# Reading a nanobody interface through its mutants

The target is the 2-thiouridine synthetase TtuA-like N-terminal LIM domain-containing protein from Methanocorpusculaceae.

Target sequence: MKCSRCGNDAVIVQDYAGVALCSRHAAADIEAKAKREVRKCGGITSGEKLFIMGGGSAESHALSTLLSVILAGRRDITFTTDVASATAVVTADTLDDIAEHLLCQVCRGDAAELLAVPEKKTLRPLSVVPRTEVCFYARHHGWTGDCSTQDSSAFCSDIAAFLKTFSADHPSAAYALKRISDQLPDLYLERQNHAV

Starting nanobody, numbered sequentially rather than by an antibody scheme: EVQLVESGGGLVQPGGSLTLSCAASGSSIRYVNMAWYRQAPGKKRELVAGISPIDSTEYMDSVKGRFTISRDNAKNSVYLQMNSLRAEDTAVYYCAAIVYFRGGRSKTYWGQGTLVTVSS

In silico complex, binder last:
């Protein structure tokens, strides 16, 4: 299978977009998506003090690599290891994490959690990138560990398994759930304002 | 899970120097928020220095310019170089790893601490 952009051998197939990408173009695609997602969430403004989600995971490795790209040339940004003092939090949540969380809360009937807005500005650069592509990006940049570790309840693990199976036949499902997750808090707030 | 072991504490005269070490095991600290905290008798534990997943550093005001935090990924270790020590730097120093879990939860892993005494 050949890369849709250059004809080199493809290493990723994006069924949801109908393309195949080589290593270079796959990495560039992921970086472009992450940059757009940061801009959509308000961007990284002047003087921000960032808490970066970290751990020994492929997602954390990918996030740290991406932040080096996104923040290249920025001298006005500082970092903290204290969440309380941060102006914004940057998480490594992937597309799958967002979709799984939404579906899990729907199946629990937890409307409050569905509509919850973080107390602090939260940027999720990887939230439009599938977990498999995040793993690719991490490995492309030197990650050697496992990409399959999950930390969720038994109930939410069952939802994740269902979504994985469902997405095999419906490649856009996670993106649709992500879109709803992004829209719900704003729609709820807009309705409350109009009802006044 | 991360396990942290501090070493390098001891007795030193004012104006002296010490290097604290924190050896991590159980997980790589490569992209982990790492910090040094200290606690003097009768006082609250306070942040001394931190190093982010991208190796950017922060310091409390009273140690800035005197202390340096660093990370050695090959040894899976974090260090605190303490120069121009003062009596008020006397405390038990703790290494901390701040690990972020999916769903927005974090957990702080602590070492057992190493005592630094600065006295004449």
């Amino acid at each position: 299978m050949k890369c849709s952009r250059c004809g080199n051998d493809a290493v990723i197939v994006q069924d949801y977009a109908g393309v195949a990408l080589c290593s270079r173009h796959a990495a560039a695609d992921i970086e472009a998506k992450a940059k757009r997602e940061v801009r959509k969430c308000g961007g990284i403004t002047s003087g921000e003090k960032l808490f970066i989600m970290g751990g020994g995971s492929a997602e954390s490795h990918a996030l740290s690599t991406l932040l080096s790209v996104i923040l290249a040339g920025r001298r006005d940004i500082t970092f903290t290891t204290d969440v309380a003092s941060a102006t914004a939090v940057v998480t490594a949540d992937t597309l799958d994490d967002i979709a799984e969380h939404l579906l899990c809360q729907v199946c629990r009937g937890d409307a409050a959690e569905l509509l919850a807005v973080p107390e602090k500005k939260t940027l999720r650069p990887l939230s439009v990138v599938p977990r498999t592509e995040v793993c690719f990006y991490a490995r492309h940049h030197g990650w050697t560990g496992d990409c399959s570790t999950q930390d969720s309840s038994a109930f939410c693990s069952d939802i994740a398994a269902f979504l994985k199976t469902f997405s095999a036949d419906h490649p856009s499902a996670a993106y649709a759930l992500k879109r709803i997750s992004d829209q719900l808090p704003d729609l709820y707030l807009e309705r409350q304002n109009h009802a006044v | 899970e991360v396990q942290l072991v501090e070493s390098g504490g001891g007795l030193v005269q004012p104006g002296g120097s010490l290097t604290l070490s924190c050896a991590a095991s159980g997980s790589s600290i490569r992209y982990v928020n790492m910090a040094w905290y200290r606690q003097a008798p009768g006082k609250k534990r306070e942040l001394v220095a931190g190093i982010s997943p991208i190796d950017s550093t922060e310091y409390m005001d009273s140690v800035k310019g005197r202390f340096t935090i660093s990370r050695d990924n090959a040894k899976n270790s974090v260090y605190l170089q303490m120069n121009s020590l003062r009596a008020e730097d006397t405390a038990v120093y703790y290494c901390a790893a701040i690990v972020y879990f999916r769903g927005g939860r974090s957990k702080t892993y602590w070492g057992q601490g190493t005592l630094v005494t600065v006295s004449s």

All structures here are computer models, and every effect on binding is predicted from them, not measured.

## CDR2 against target I52, T80 and T81

The starting design is our reference until a mutant beats it. Its G50 only grazes target T81. Is a colleague right to suspect that G50A weakens binding?

Result: Yes, predicted binding is far poorer. The mutant has no reliable bound pose, perhaps because even a methyl group is too much here.

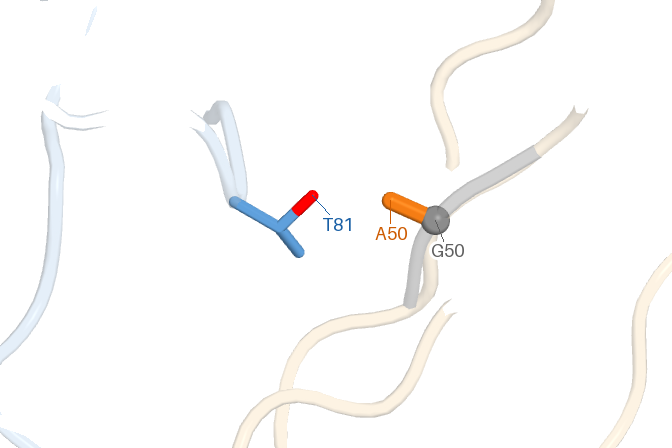
G50A overlaid on the reference pose near target T81, with the old residue gray, the new one orange and the target blue. Here and below, any dashes link polar atoms that lie close in one sampled model; a bond that most other predictions lack is treated as absent in the text.

Binder P53 rests against target I52. Can you tell me whether P53N improves affinity?

Result: No, predicted affinity drops steeply. No convincing complex forms. Proline's rigid, nonpolar ring may both shape the loop and suit the isoleucine.

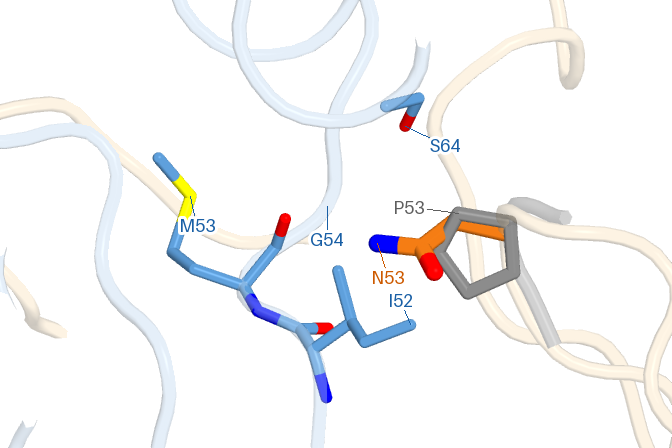
P53N overlaid on the reference pose, with target I52, M53, G54 and S64.

Binder E58 lies against target T80 and hydrogen-bonds to T80, T81 and the T81 backbone. Does E58N hurt or help?

Result: It hurts predicted binding badly. The nanobody's placement becomes uncertain; a shorter, neutral side chain probably cannot sustain those bonds.

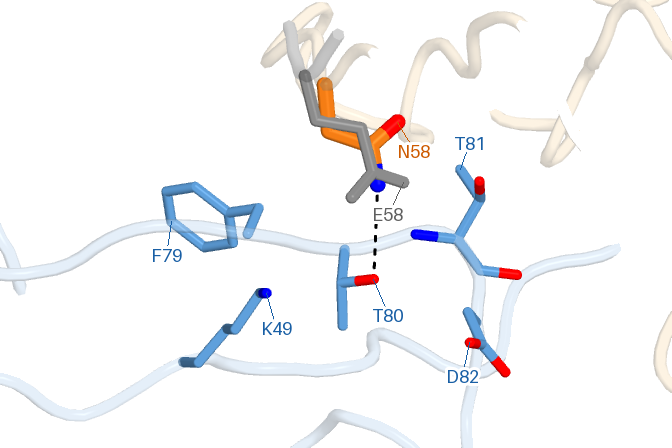
E58N with target K49, F79, T80, T81 and D82.

## Across the three loops

In the binder's CDR1, V32 touches target G55, while N33 touches F51 and T81 and hydrogen-bonds to the I52 backbone. Do V32K and N33I together disrupt association?

Result: Yes, modelled association is severely disrupted. No dependable pose emerges. Isoleucine's side chain cannot supply asparagine's hydrogen bond, but either mutation could be responsible.

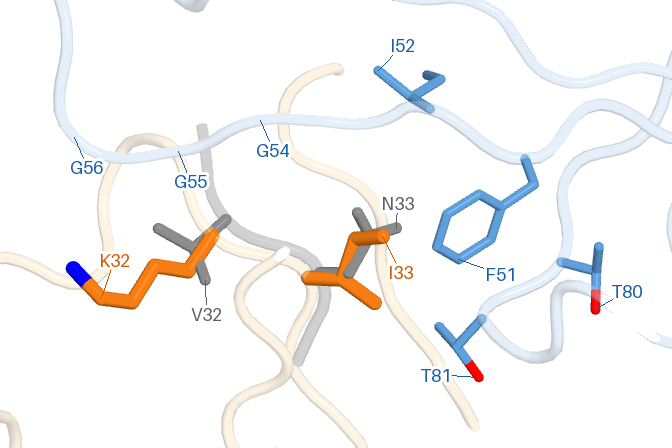
V32K and N33I with target F51, I52, G55 and T81.

Return to binder G50 in CDR2, just brushing target T81. Could G50N cost the binder some grip?

Result: Yes, the predicted grip loosens greatly. As with alanine, the model settles on no clear pose, suggesting that a polar group cannot make up for a lack of room.

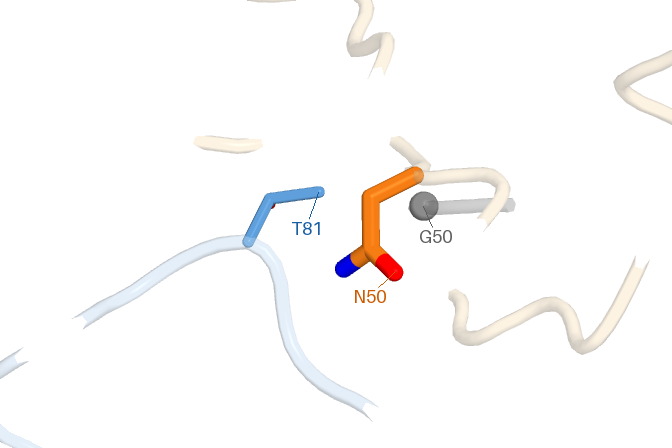
G50N beside target T81.

Binder F101, in CDR3, has no consistent partner on the target. Is it true or false that F101Y costs some binding?

Result: False; computed binding stays about the same. The tyrosine touches target D151, apparently to little effect, and the reference keeps F101.

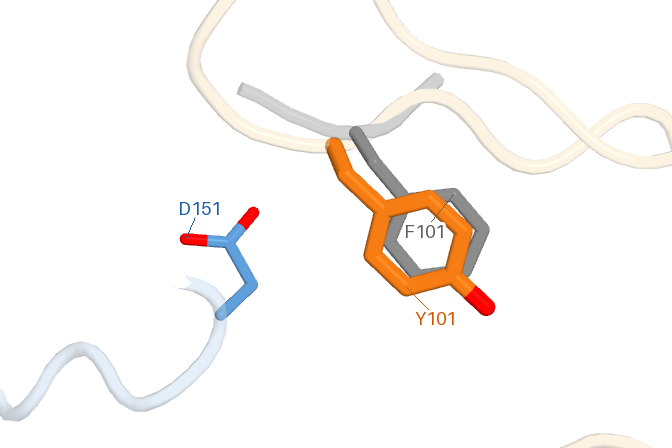
F101Y beside target D151.

## Along target F79 to T81

Binder S52 makes only glancing contact with target I52, F79 and T81. A colleague expects S52H to bind more poorly than the reference. Do you agree?

Result: Your colleague is right; predicted binding is weaker. Histidine presses against target F79, T80 and T81. Meanwhile, binder Y31 gains target S57 but loses S64 and its backbone bond to G55, and binder V32 leaves G55. The larger ring may shift the nanobody at CDR1's expense.

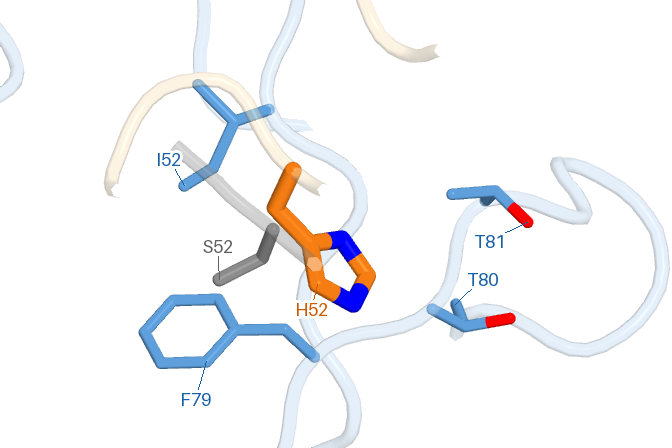
Binder S52H with target I52, F79, T80 and T81.

Recall the hydrogen bonds from binder E58 to target T80 and T81. Would you say E58L improves affinity?

Result: No, computed affinity falls sharply. There is no trustworthy pose, plausibly because leucine's side chain offers the threonines nothing to hydrogen-bond with.

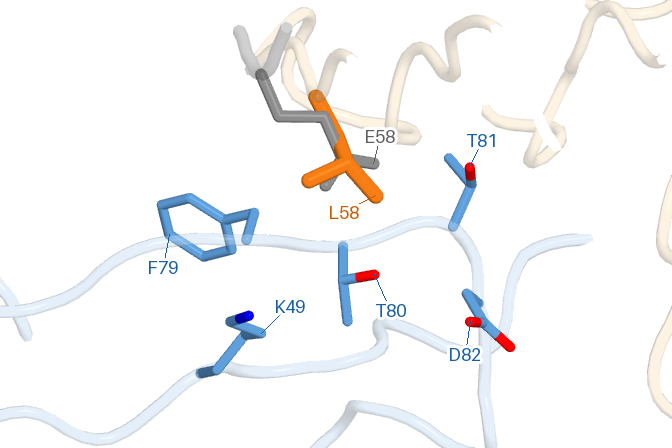
E58L with target K49 and F79 through D82.

E58Q puts an amide where the binder's carboxylate meets those same threonines. Does that hurt or help?

Result: It hurts, with a large predicted loss. Again the complex is ill defined. Glutamine has glutamate's reach yet fails like asparagine and leucine, so the charged carboxylate itself seems to matter.

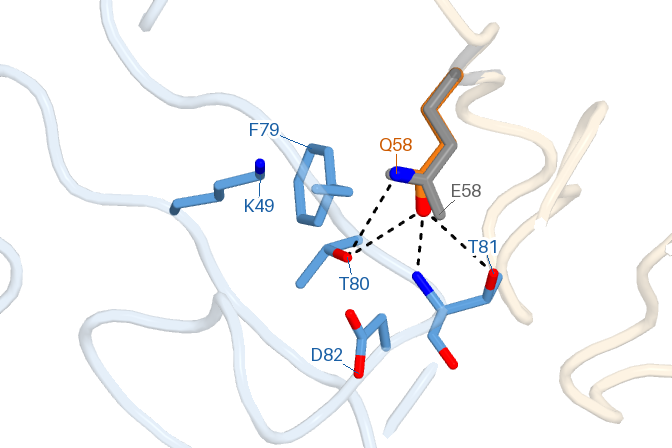
E58Q with target K49 and F79 through D82.

## CDR1 and the helix at target H61

Binder Y31 lies against target H61 and S64, hydrogen-bonds to H61, and shares a backbone hydrogen bond with G55. Does Y31N disrupt association?

Result: No, predicted association is strongly promoted, and this mutant becomes the reference. N31 gives up the G55 bond but nestles against S60, H61 and S64, hydrogen-bonding to H61 and S64. Binder V99 also reaches target G55. A compact amide probably fits this polar helix face better than a bulky ring.

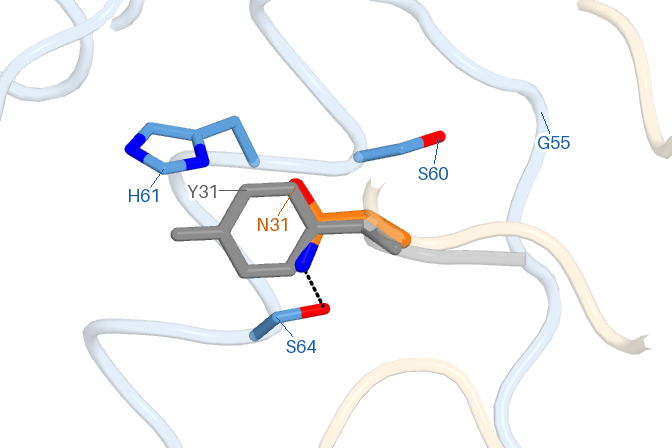
Y31N with target G55, S60, H61 and S64.

## Around target I52, F79 and D97

Binder P53 touches target I52. Binder R102 lies along target D97 and T149, with a salt bridge to the first and a hydrogen bond to the second, close to the target's similarly charged R131. Could P53I with R102I loosen the grip?

Result: Yes, the modelled grip is far looser. Binder I53 touches target I52 and S64, and I102 touches D97 and Q150 without the salt bridge. Binder N31 gains a backbone bond to target G56 but loses its bond to S64, and binder V99 leaves G55. Lost charge pairing or lost loop rigidity could explain this; the pair cannot tell us which.

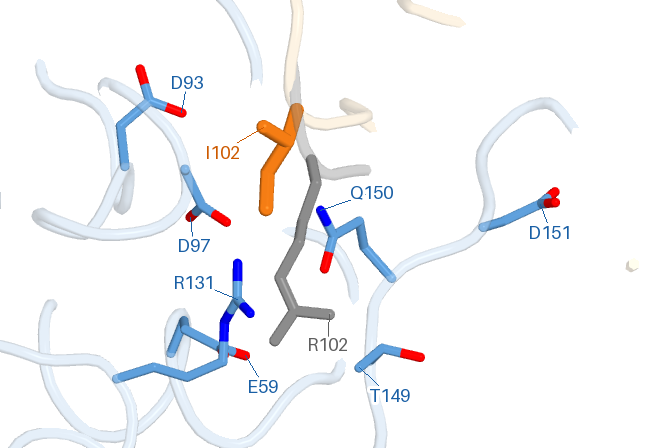
R102I with target D97, R131, T149 and Q150.

Binder G50 still skims target T81. True or false: would G50L forfeit some binding?

Result: True, much of the predicted binding is lost. No credible pose appears. Alanine, asparagine and leucine all fail, so this position seems to need glycine's tiny size or its backbone freedom.

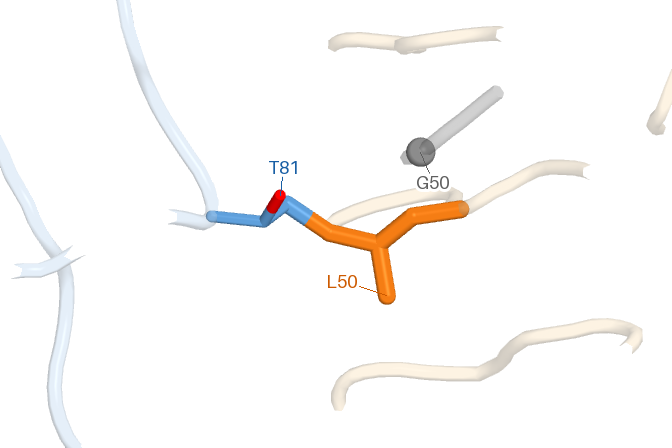
G50L beside target T81.

Binder N33 sits against target F51 and hydrogen-bonds to the I52 backbone. My colleague thinks N33K binds more poorly than the reference. What is your opinion?

Result: The prediction agrees, by a wide margin. The mutant cannot be placed with confidence. Like the earlier isoleucine, lysine lacks the short amide that probably suits this stretch of backbone.

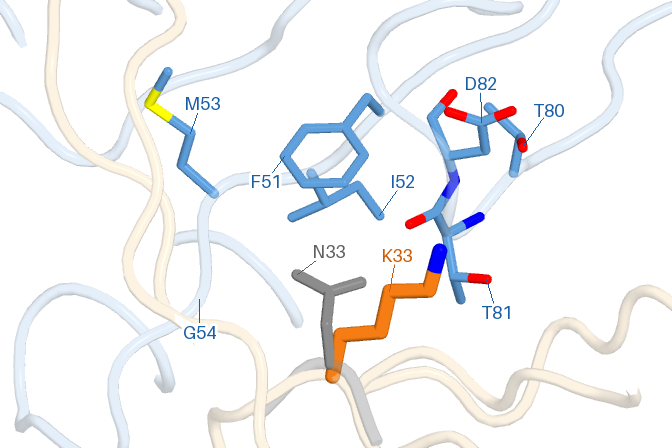
N33K overlaid on the reference pose, with target F51, I52, M53 and T81.

Binder S56 leans on target F79. Could you tell me whether S56F raises affinity?

Result: No, expected affinity drops a long way. F56 still touches F79, while binder R102 no longer lies against target T149. These contacts do not explain so large a loss.

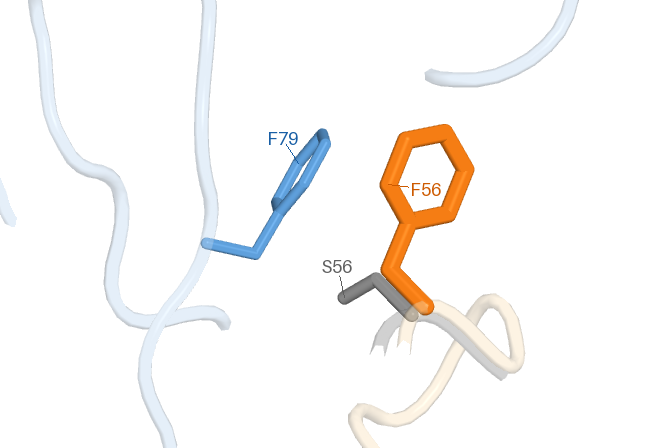
S56F beside target F79.

## CDR3, from target D93 to M53

Binder G103 is only just in contact with target D93. Would you say G103L hurts or helps?

Result: It helps predicted binding, and joins Y31N in the reference. L103 hydrogen-bonds through its backbone to D93 and lies against target D97 and H101, while binder P53 gains contact with target G54. Leucine likely covers helix surface that glycine leaves bare.

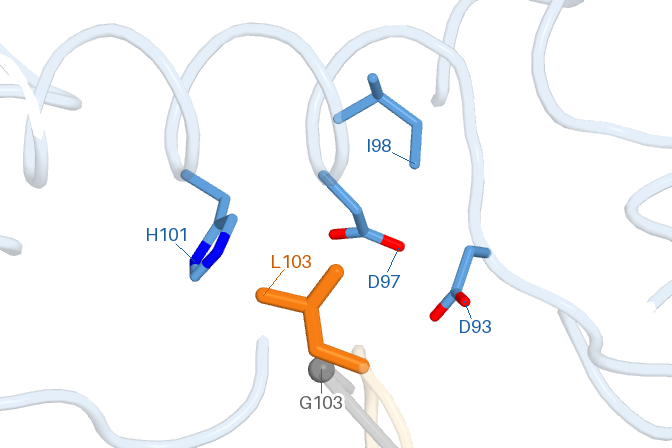
G103L with target D93, D97, I98 and H101.

Binder Y100 rests on target F51 and M53 and shares a backbone hydrogen bond with G54, whereas binder S106 has no lasting contact. Do Y100G and S106Y together disrupt association?

Result: No, computed association is promoted, and both mutations enter the reference. G100 keeps the backbone bond, and Y106 settles on target M53 and V83. Binder N33 regains target T81 and binder I98 regains F51, although binder P53 and V99 lose G54 and G55, respectively. An aromatic ring may reach this hydrophobic patch more comfortably from position 106, but neither mutation can be credited alone.

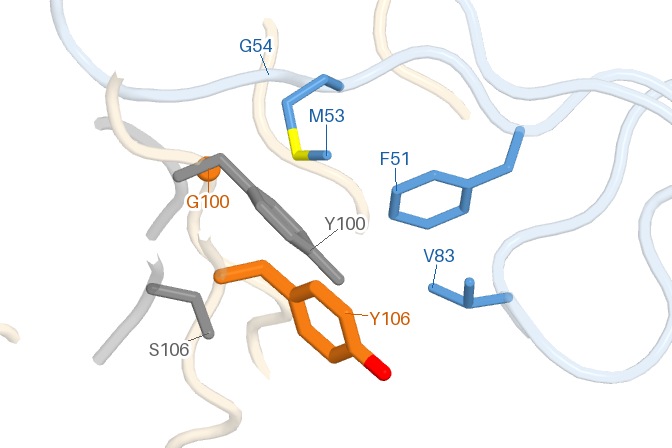
Y100G and S106Y with target F51, M53, G54 and V83.

## The whole interface

The best design carries Y31N, Y100G, G103L and S106Y, and is predicted to bind far better than the start, with a confidently modelled interface.

Its sequence: EVQLVESGGGLVQPGGSLTLSCAASGSSIRNVNMAWYRQAPGKKRELVAGISPIDSTEYMDSVKGRFTISRDNAKNSVYLQMNSLRAEDTAVYYCAAIVGFRLGRYKTYWGQGTLVTVSS

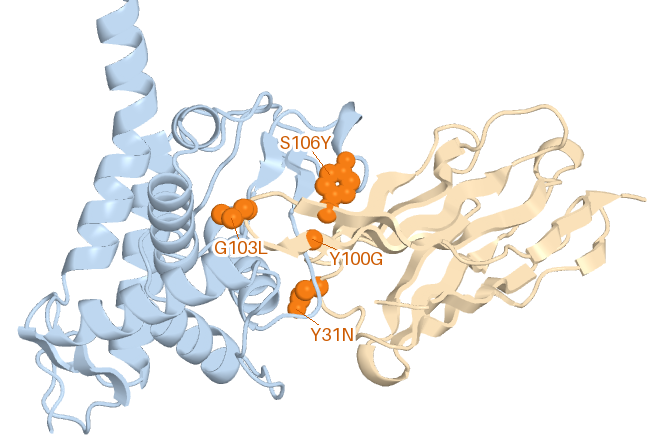
The final complex, with the target pale blue, the binder pale orange and the side chains that differ from the start as orange spheres.

So what does this target want? In CDR1 and CDR2, the predictions favor precisely placed polar groups: a small amide at binder position 31 for target H61 and S64, asparagine at 33 for the I52 backbone, and glutamate at 58 for T80 and T81. Binder P53 and I54 supply nonpolar contact with target I52, though I54 is never varied.

In CDR3, they favor leucine at 103 against target H101, and glycine at 100 paired with tyrosine at 106, which covers target M53 and V83. Binder R102 ends with salt bridges to target D97 and E100 and looks worth keeping, although it is never changed alone.

The predictions argue against adding a side chain at binder position 50, putting rings in place of S52 or S56, replacing P53 or N33, or neutralizing E58.